# Editing an antibody against a Sulfitobacter histidine kinase

The surface we examined was helical, with acidic and hydrophobic side chains lying side by side. It belonged to a histidine kinase from Sulfitobacter, possibly a single domain, and an antibody Fv covered it. All structures and binding effects came from computation, with nothing measured by experiment.

The target: MIDWLKINSLRDEIGKDDFPEVVEIFIEEVAEMISGLPPKGSRDTLGADLHALKGSALNLGFADFANLCQIGETRAANGDAAGIELEPILKCYEESKNAFLSGLENGKLT

The starting antibody: VH: EVQLVESGGGLIQPGGSLRLSCVVSGFTLFYFSMSWIRQAPGKGLEWVSVIILFSRTYYADSVKGRFTISRDSSQNTLYLQMNSLRAEDTAVYYCARLLRSSTAWGQGTLVTVSS VL: DIQMTQSPSPLSASVGDRVTITCQASQDINRYLNWYQQKPGKAPKLLIHDATTLQAGVPSRFSGSGSGTDFTFTISSLQPEDIATYYCQQIASYILTFGGGTKVEIK

In silico complex, binder last:
């Protein structure tokens, strides 16, 4: 679900003092992207939206969420944007976010 | 230490194009929101553009469709491509990393748009 | 976009005076407002972040207050080295708008 080695590497690249604010910005950005998905957003752009979310997920180490975004992106590329089930993708995001935030609080970073 | 160094400013005729560069050091560019801010001679600060995480970009209305912010993370360089330049684009252009609790600014590079 | 209205502009005061600069946002920005000092030929310098938090190394005569739409920046006792232009900036949005600036001069 969460690639903690990726998150430790991210913290080292960003710097310890800046990491909390950068993480907050990451979460806010992902939340904004999610709020623009259907039904509020259009399925016409859903492939591009899932591509962007996949990139975000990989940078945060949200491995399972990134995989579901990839599957959805591939379906959109094959002309089946209408058939993409968003509920499992959004559920995976919420679970990944909760595990990530809990892991930060419980000292998963070194 | 965080450093930002702008370059690429100069004199250009109206309708011309310039690309500004901002080379950064002391941090990895990709993970931070990066902004261009300009200041016309004797005027206030005007936000121009931002590139945030995952290459999402935002622009001031006065530059939309003419300016493009981008970055090359492998060279730790932020860019501002300025097309269809107008006299009102004359300003010192700053690149900046603007976190809520800390800021870093470059020295600025002057762009003059004049016949 | 969130508009920032800053006043007064300009401002003249004597050394030792209490100087007050206000900034009004066109919508609620919580406490997400920064105050900058800019001296001629220099890039802006952050003095106060999140409306009230003083940056390290900034003299205690500088302070900020407010939340929501109305913000105040104060110099409790103006010093000669405080001659500068002061800007508020909202940071509630990725579109980072500035106030028009307040040039502070010694009378």
């Amino acid at each position: 679900m969460i690639d903690w080695l990726k998150i430790n590497s991210l913290r080292d690249e960003i710097g310890k003092d800046d990491f909390p604010e950068v993480v907050e910005i990451f979460i806010e950005e992902v939340a904004e992207m999610i709020s623009g998905l259907p039904p509020k957003g259009s399925r016409d752009t859903l492939g591009a939206d899932l591509h962007a979310l996949k990139g975000s997920a990989l940078n945060l180490g949200f491995a399972d969420f990134a995989n579901l975004c990839q599957i959805g992106e591939t379906r959109a590329a094959n002309g089946d944007a209408a058939g993409i089930e968003l509920e499992p993708i959004l559920k995976c995001y919420e679970e990944s976010k909760n595990a990530f935030l809990s892991g930060l609080e419980n000292g998963k970073l070194t | 230490e965080v450093q930002l160094v702008e370059s690429g400013g100069g004199l250009i005729q109206p309708g011309g194009s310039l690309r500004l560069s901002c080379v950064v050091s002391g941090f990895t560019l990709f993970y931070f929101s990066m902004s261009w801010i300009r200041q016309a001679p004797g005027k206030g600060l005007e936000w121009v553009s931002v590139i945030i995480l995952f290459s999402r970009t935002y622009y001031a209305d006065s530059v939309k469709g003419r300016f493009t912010i981008s970055r090359d993370s492998s060279q730790n360089t932020l860019y501002l491509q300025m097309n269809s330049l107008r006299a009102e684009d004359t300003a010192v252009y700053y690149c900046a990393r603007l976190l809520r609790s800390s800021t870093a600014w470059g020295q600025g590079t002057l762009v003059t748009v004049s016949s | 976009d969130i508009q920032m209205t800053q006043s007064p502009s300009p401002l003249s005061a004597s050394v030792g005076d209490r100087v007050t600069i206000t900034c009004q946002a066109s919508q609620d920005i919580n406490r997400y407002l920064n105050w900058y000092q800019q001296k001629p030929g220099k890039a802006p310098k952050l003095l106060i972040h999140d409306a009230t938090t003083l940056q390290a190394g900034v003299p205690s005569r500088f302070s900020g207050s407010g939340s929501g739409t109305d913000f105040t920046f104060t110099i409790s006792s103006l010093q000669p080295e405080d001659i500068a232009t002061y800007y508020c900036q909202q940071i509630a949005s990725y579109i980072l708008t500035f106030g028009g600036g307040t040039k502070v001069e010694i009378k």

Residues were numbered sequentially along each chain, without an antibody numbering scheme. Each variant was built on, and compared with, the best so far: the working design.

## Heavy-chain F54->L and light-chain Y94->V

We began in CDR-H2, where F54 lay against target F26, G55, S56 and N59. In CDR-L3, Y94 hydrogen-bonded to target E29. Predicted binding hardly moved, so the starting design stayed. Leucine settled against target E29 and M33, valine made no lasting contact, and heavy-chain S33 picked up a hydrogen bond to E29. Gains and losses may have cancelled.

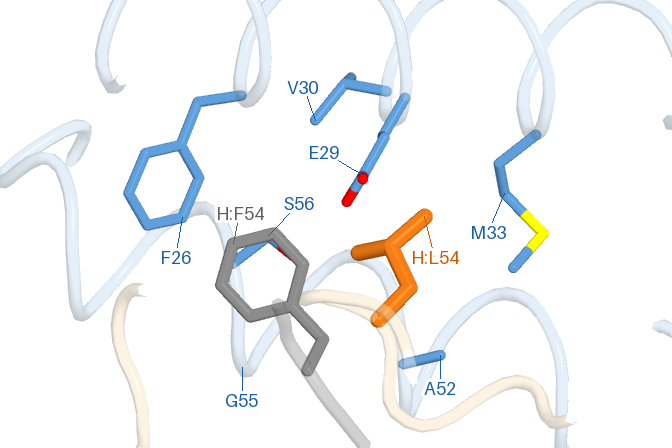
Heavy-chain F54->L near target F26, E29, M33 and S56, with the old side chain gray, the new one orange and target residues blue. These views use one predicted model apiece and draw its polar contacts as dashes; some don't hold up in repeat predictions, and the text doesn't count them.

## Heavy-chain F30->G and R97->F

F30 in CDR-H1 rested on target N59, and R97 in CDR-H3 formed a salt bridge with target D18. The edits were expected to hurt and were dropped. The model could not place this variant reliably, but glycine presumably gave up packing, and phenylalanine could not pair with an acid.

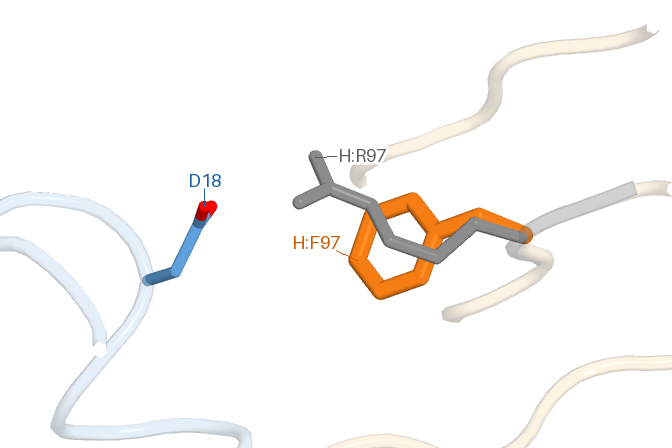
Heavy-chain R97->F beside target D18, with the variant overlaid on the earlier pose.

## Heavy-chain F32->N and I52->F

F32 sat among target I14, D18 and V22, while I52 leaned on target E29. This variant was less likely to bind, by the model, and we left it. Its position was uncertain. Perhaps asparagine was too small and polar for the I14 and V22 patch, or the new ring crowded E29.

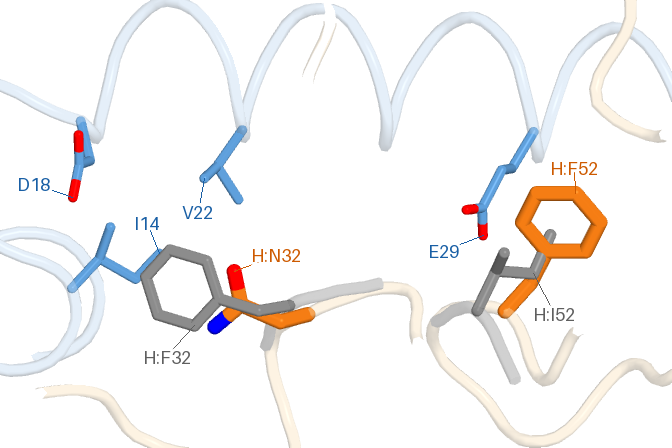
Heavy-chain F32->N and I52->F with target I14, D18, V22 and E29.

## Heavy-chain Y31->N and L99->I

Y31 covered target L10, E13 and I14 and hydrogen-bonded to E13. L99 lay along target D18 and E21. The result was a predicted loss, so neither edit was kept. No dependable arrangement emerged. Asparagine may have offered too little hydrophobic surface, or isoleucine's earlier branching may have fitted poorly.

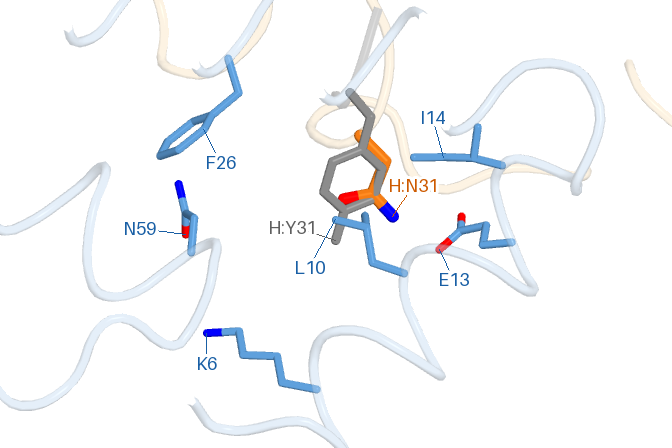
Heavy-chain Y31->N with target L10, E13, I14 and their neighbours.

## Heavy-chain S33->Y and S101->D

S33 only grazed target I25, and S101 hydrogen-bonded to target E21. Together the edits were predicted to diminish binding and were set aside. Without a trustworthy structure, we could only infer that aspartate repelled E21 or that tyrosine lacked room.

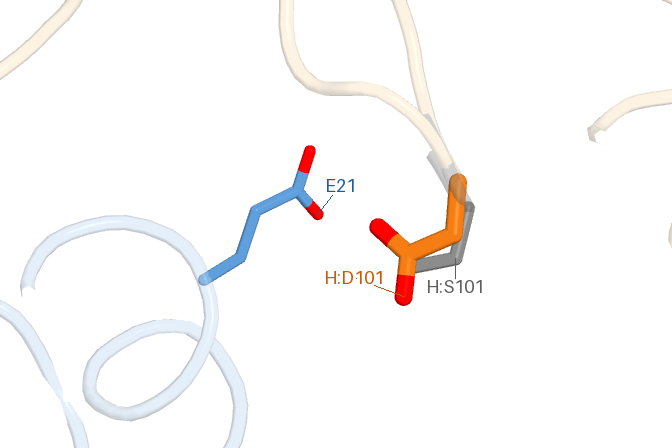
Heavy-chain S101->D beside target E21.

## Heavy-chain F54->L and S55->G

Here again F54 lay on target F26, G55, S56 and N59, while its neighbour S55 had no stable contact. This variant was predicted to bind more tightly and became the working design.

L54 nestled against target F26, E29, V30, M33 and S56. Both it and heavy-chain L53 made backbone hydrogen bonds to E29, which lost its bond to light-chain Y94. Glycine stayed off the target, but its flexibility may have let the loop settle. The same leucine had brought no net gain alongside light-chain Y94->V, so the credit belonged to the pair.

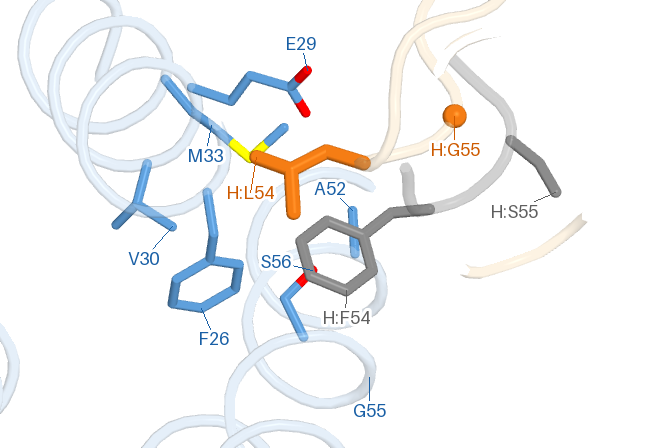
Heavy-chain F54->L and S55->G with target F26, E29, V30, M33 and S56.

## Heavy-chain L54->F and R56->G

L54 now held that patch around target V30, and R56 lay against target M33. A large predicted loss followed, and the working design stood. The binding geometry was unresolved. Restoring the ring while stripping away arginine may have undone the loop's fit, and consecutive glycines may have left it too floppy.

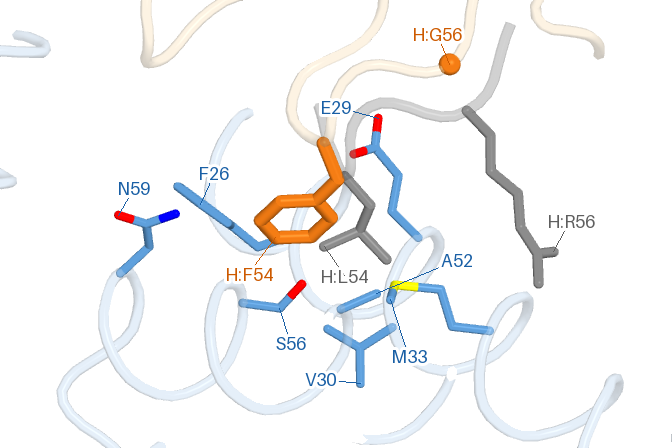
Heavy-chain L54->F and R56->G with target F26, E29, V30 and M33.

## Heavy-chain I52->V and light-chain Y32->L

I52 touched target E29, whereas Y32 in CDR-L1 had no regular partner on the target. The variant was predicted to bind more weakly and was discarded. Valine still reached E29, and leucine remained uninvolved. Elsewhere, heavy-chain F32 gained packing on target I14, while heavy-chain Y31 lost its hydrogen bond to E13. The contacts offered no clear explanation.

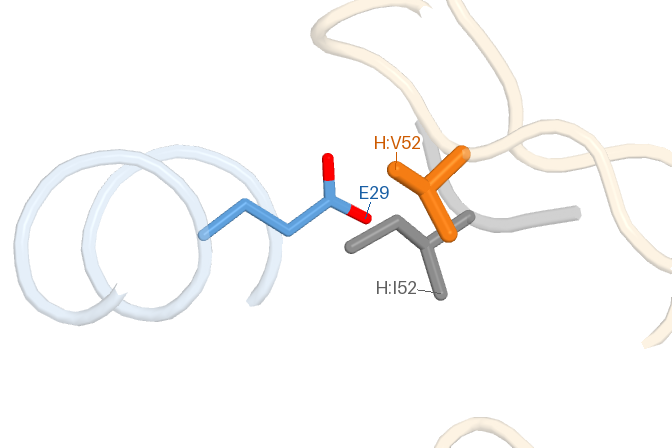
Heavy-chain I52->V beside target E29.

## Heavy-chain Y31->H and S33->P

Y31 still covered target L10, E13 and I14, and S33 by now hydrogen-bonded to target E29. These edits were predicted to boost binding, and both were carried forward.

Histidine preserved the packing on L10 and I14 and the hydrogen bond to E13. Proline traded serine's bond for hydrophobic contact with target I25, and may have stiffened CDR-H1. Heavy-chain L53 gained packing on E29, although heavy-chain R100 lost its salt bridge to target E24. Either edit could have driven the gain.

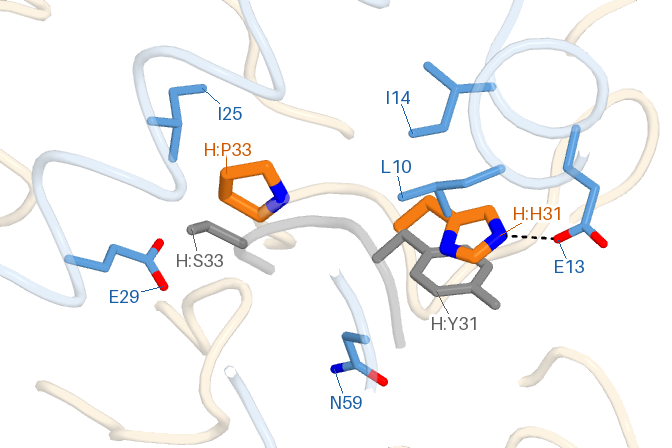
Heavy-chain Y31->H and S33->P with target L10, E13, I14, I25 and E29.

## Heavy-chain P33->A and L99->F

P33 rested on target I25, and L99 on target D18 and E21. By the model, this variant was far less likely to bind, and it went no further. It could not be positioned with confidence. Alanine plausibly surrendered proline's packing and rigidity, while phenylalanine may have been too bulky against the helix.

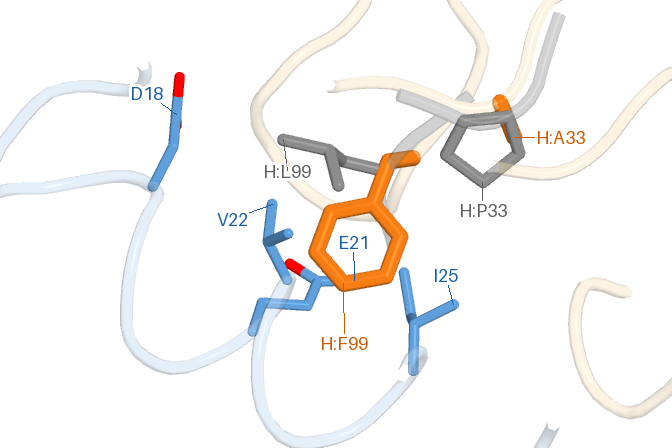
Heavy-chain L99->F and P33->A, overlaid on the earlier pose, with target D18, E21, V22 and I25.

## Heavy-chain F32->R and S101->A

F32 contacted target I14, D18 and V22, and S101 held target E21 through backbone and side chain. The pair was expected to hurt, so we kept the working design.

Arginine touched I14 and bonded to the backbone of target E13 and I14, but abandoned V22. Alanine lost the E21 bonds and met target D17 instead. Heavy-chain R100 gained salt bridges to E21 and E24, while heavy-chain R97 lost its bridge to D18. The new polar contacts apparently did not repay those losses.

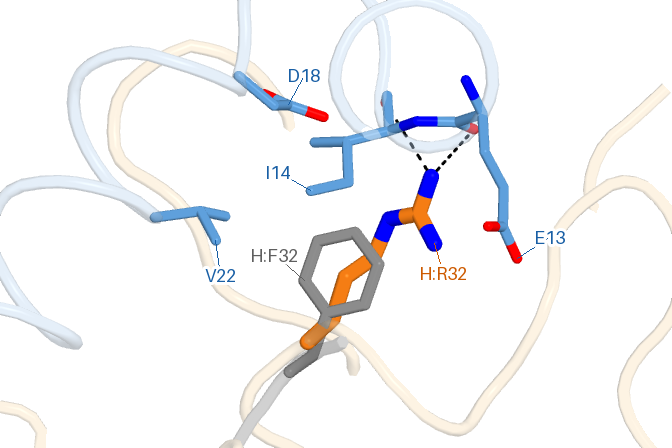
Heavy-chain F32->R with target E13, I14, D18 and V22.

## Heavy-chain I52->K and S102->H

I52 lay on target E29, and S102 just brushed target D18. Predicted binding was essentially unchanged, and neither edit was adopted. Lysine packed on E29 without forming a salt bridge, and histidine remained marginal. Heavy-chain R100 regained target E24, and light-chain Y94 shifted from E29 to E21. Simply placing a positive charge near acids seemed insufficient.

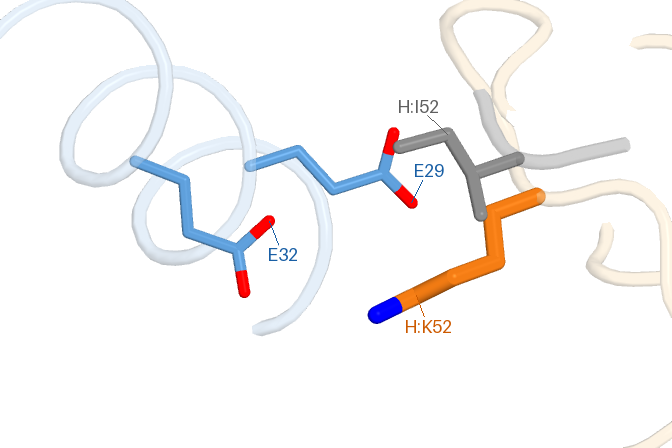
Heavy-chain I52->K near target E29 and E32.

## Heavy-chain T28->I and I52->R

T28 in CDR-H1 had no consistent contact, and I52 again rested on target E29. We saw a predicted gain, making this the working design.

I28 packed on target E13. R52 kept the E29 packing and added salt bridges to target E29 and E32, perhaps because its broad guanidinium group spanned acids that lysine had not bridged. Heavy-chain R100 swapped target E28 for E24, while heavy-chain R56 left M33 and light-chain Y94 left E29. Neither edit was tested alone.

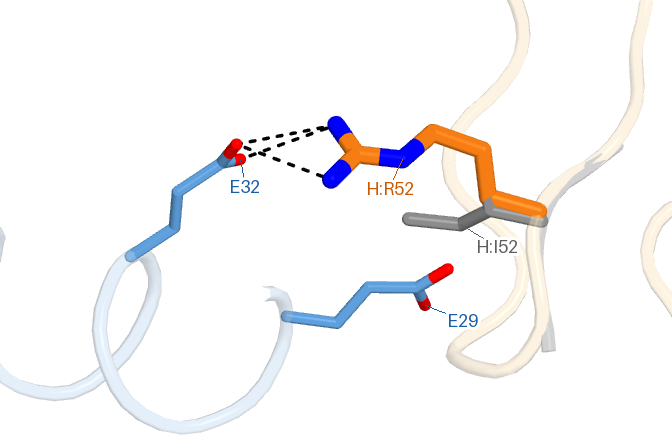
Heavy-chain I52->R with target E29 and E32.

## Heavy-chain L54->Y and L99->Y

L54 lay on target E29, V30 and M33, with a backbone bond to E29. L99 still lined target D18 and E21. The tyrosines were predicted to diminish binding sharply and were rejected. No convincing placement was found, and one or both rings may have been too large for sites that accommodated leucine.

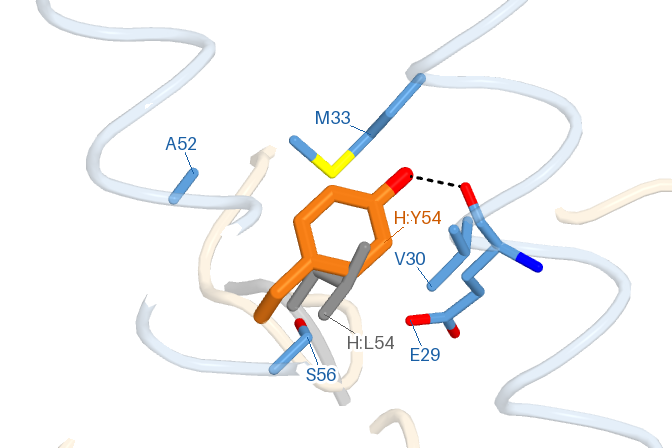
Heavy-chain L54->Y with target E29, V30 and M33.

## Heavy-chain S102->T and light-chain I95->K

S102 now hydrogen-bonded to target D18, while I95 in CDR-L3 had no persistent contact. The edits were expected neither to help nor to hurt, and the working design remained. Threonine kept the bond, and lysine found no steady partner, which probably explained the tie.

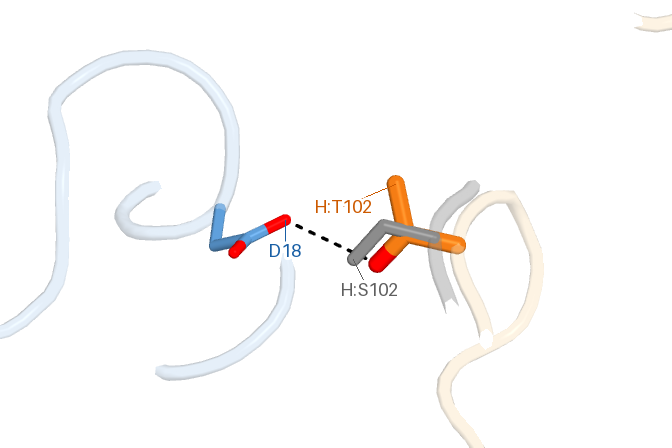
Heavy-chain S102->T beside target D18.

## What the target wanted from a binder

The best design carried heavy-chain T28->I, Y31->H, S33->P, I52->R, F54->L and S55->G. It was predicted to bind far more tightly than the start, with moderate confidence in the modelled interface.

The final antibody: VH: EVQLVESGGGLIQPGGSLRLSCVVSGFILFHFPMSWIRQAPGKGLEWVSVIRLLGRTYYADSVKGRFTISRDSSQNTLYLQMNSLRAEDTAVYYCARLLRSSTAWGQGTLVTVSS VL: DIQMTQSPSPLSASVGDRVTITCQASQDINRYLNWYQQKPGKAPKLLIHDATTLQAGVPSRFSGSGSGTDFTFTISSLQPEDIATYYCQQIASYILTFGGGTKVEIK

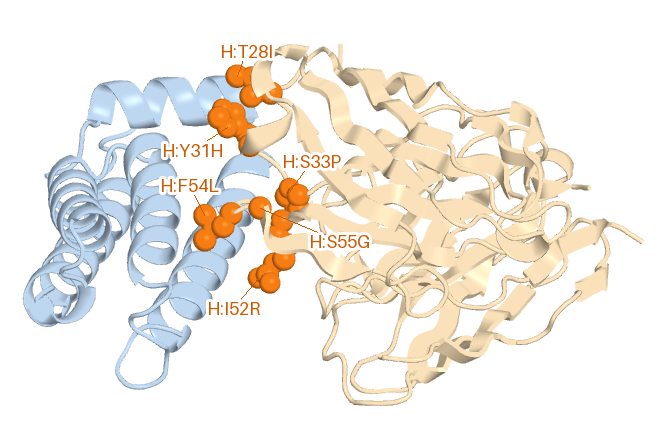
The final complex, with the target pale blue, the binder pale orange and side chains differing from the start as orange spheres.

The heavy chain carried the interface, and the predictions favored fitted hydrophobic contacts flanked by partners for the target's acids. In CDR-H1, I28 packed on target E13, H31 bonded to E13 while covering L10 and I14, F32 covered I14 and V22, and P33 met I25. In CDR-H2, leucines at 53 and 54, followed by glycine, spanned target I25, F26, V30 and M33 and offered their backbone to E29.

For the acids, the predictions favored heavy-chain arginines: R52 at target E29 and E32, R56 at E32, R97 at D18 and R100 at E24. They also favored leucine at heavy-chain 99 and small hydroxyl side chains at 101 and 102, facing target E21 and D18.

Because edits came in pairs, the warnings were tentative. On the heavy chain, the predictions argued against large rings at 54 or 99, polar replacements for F32, an acid at 101, and removing R56 or R97.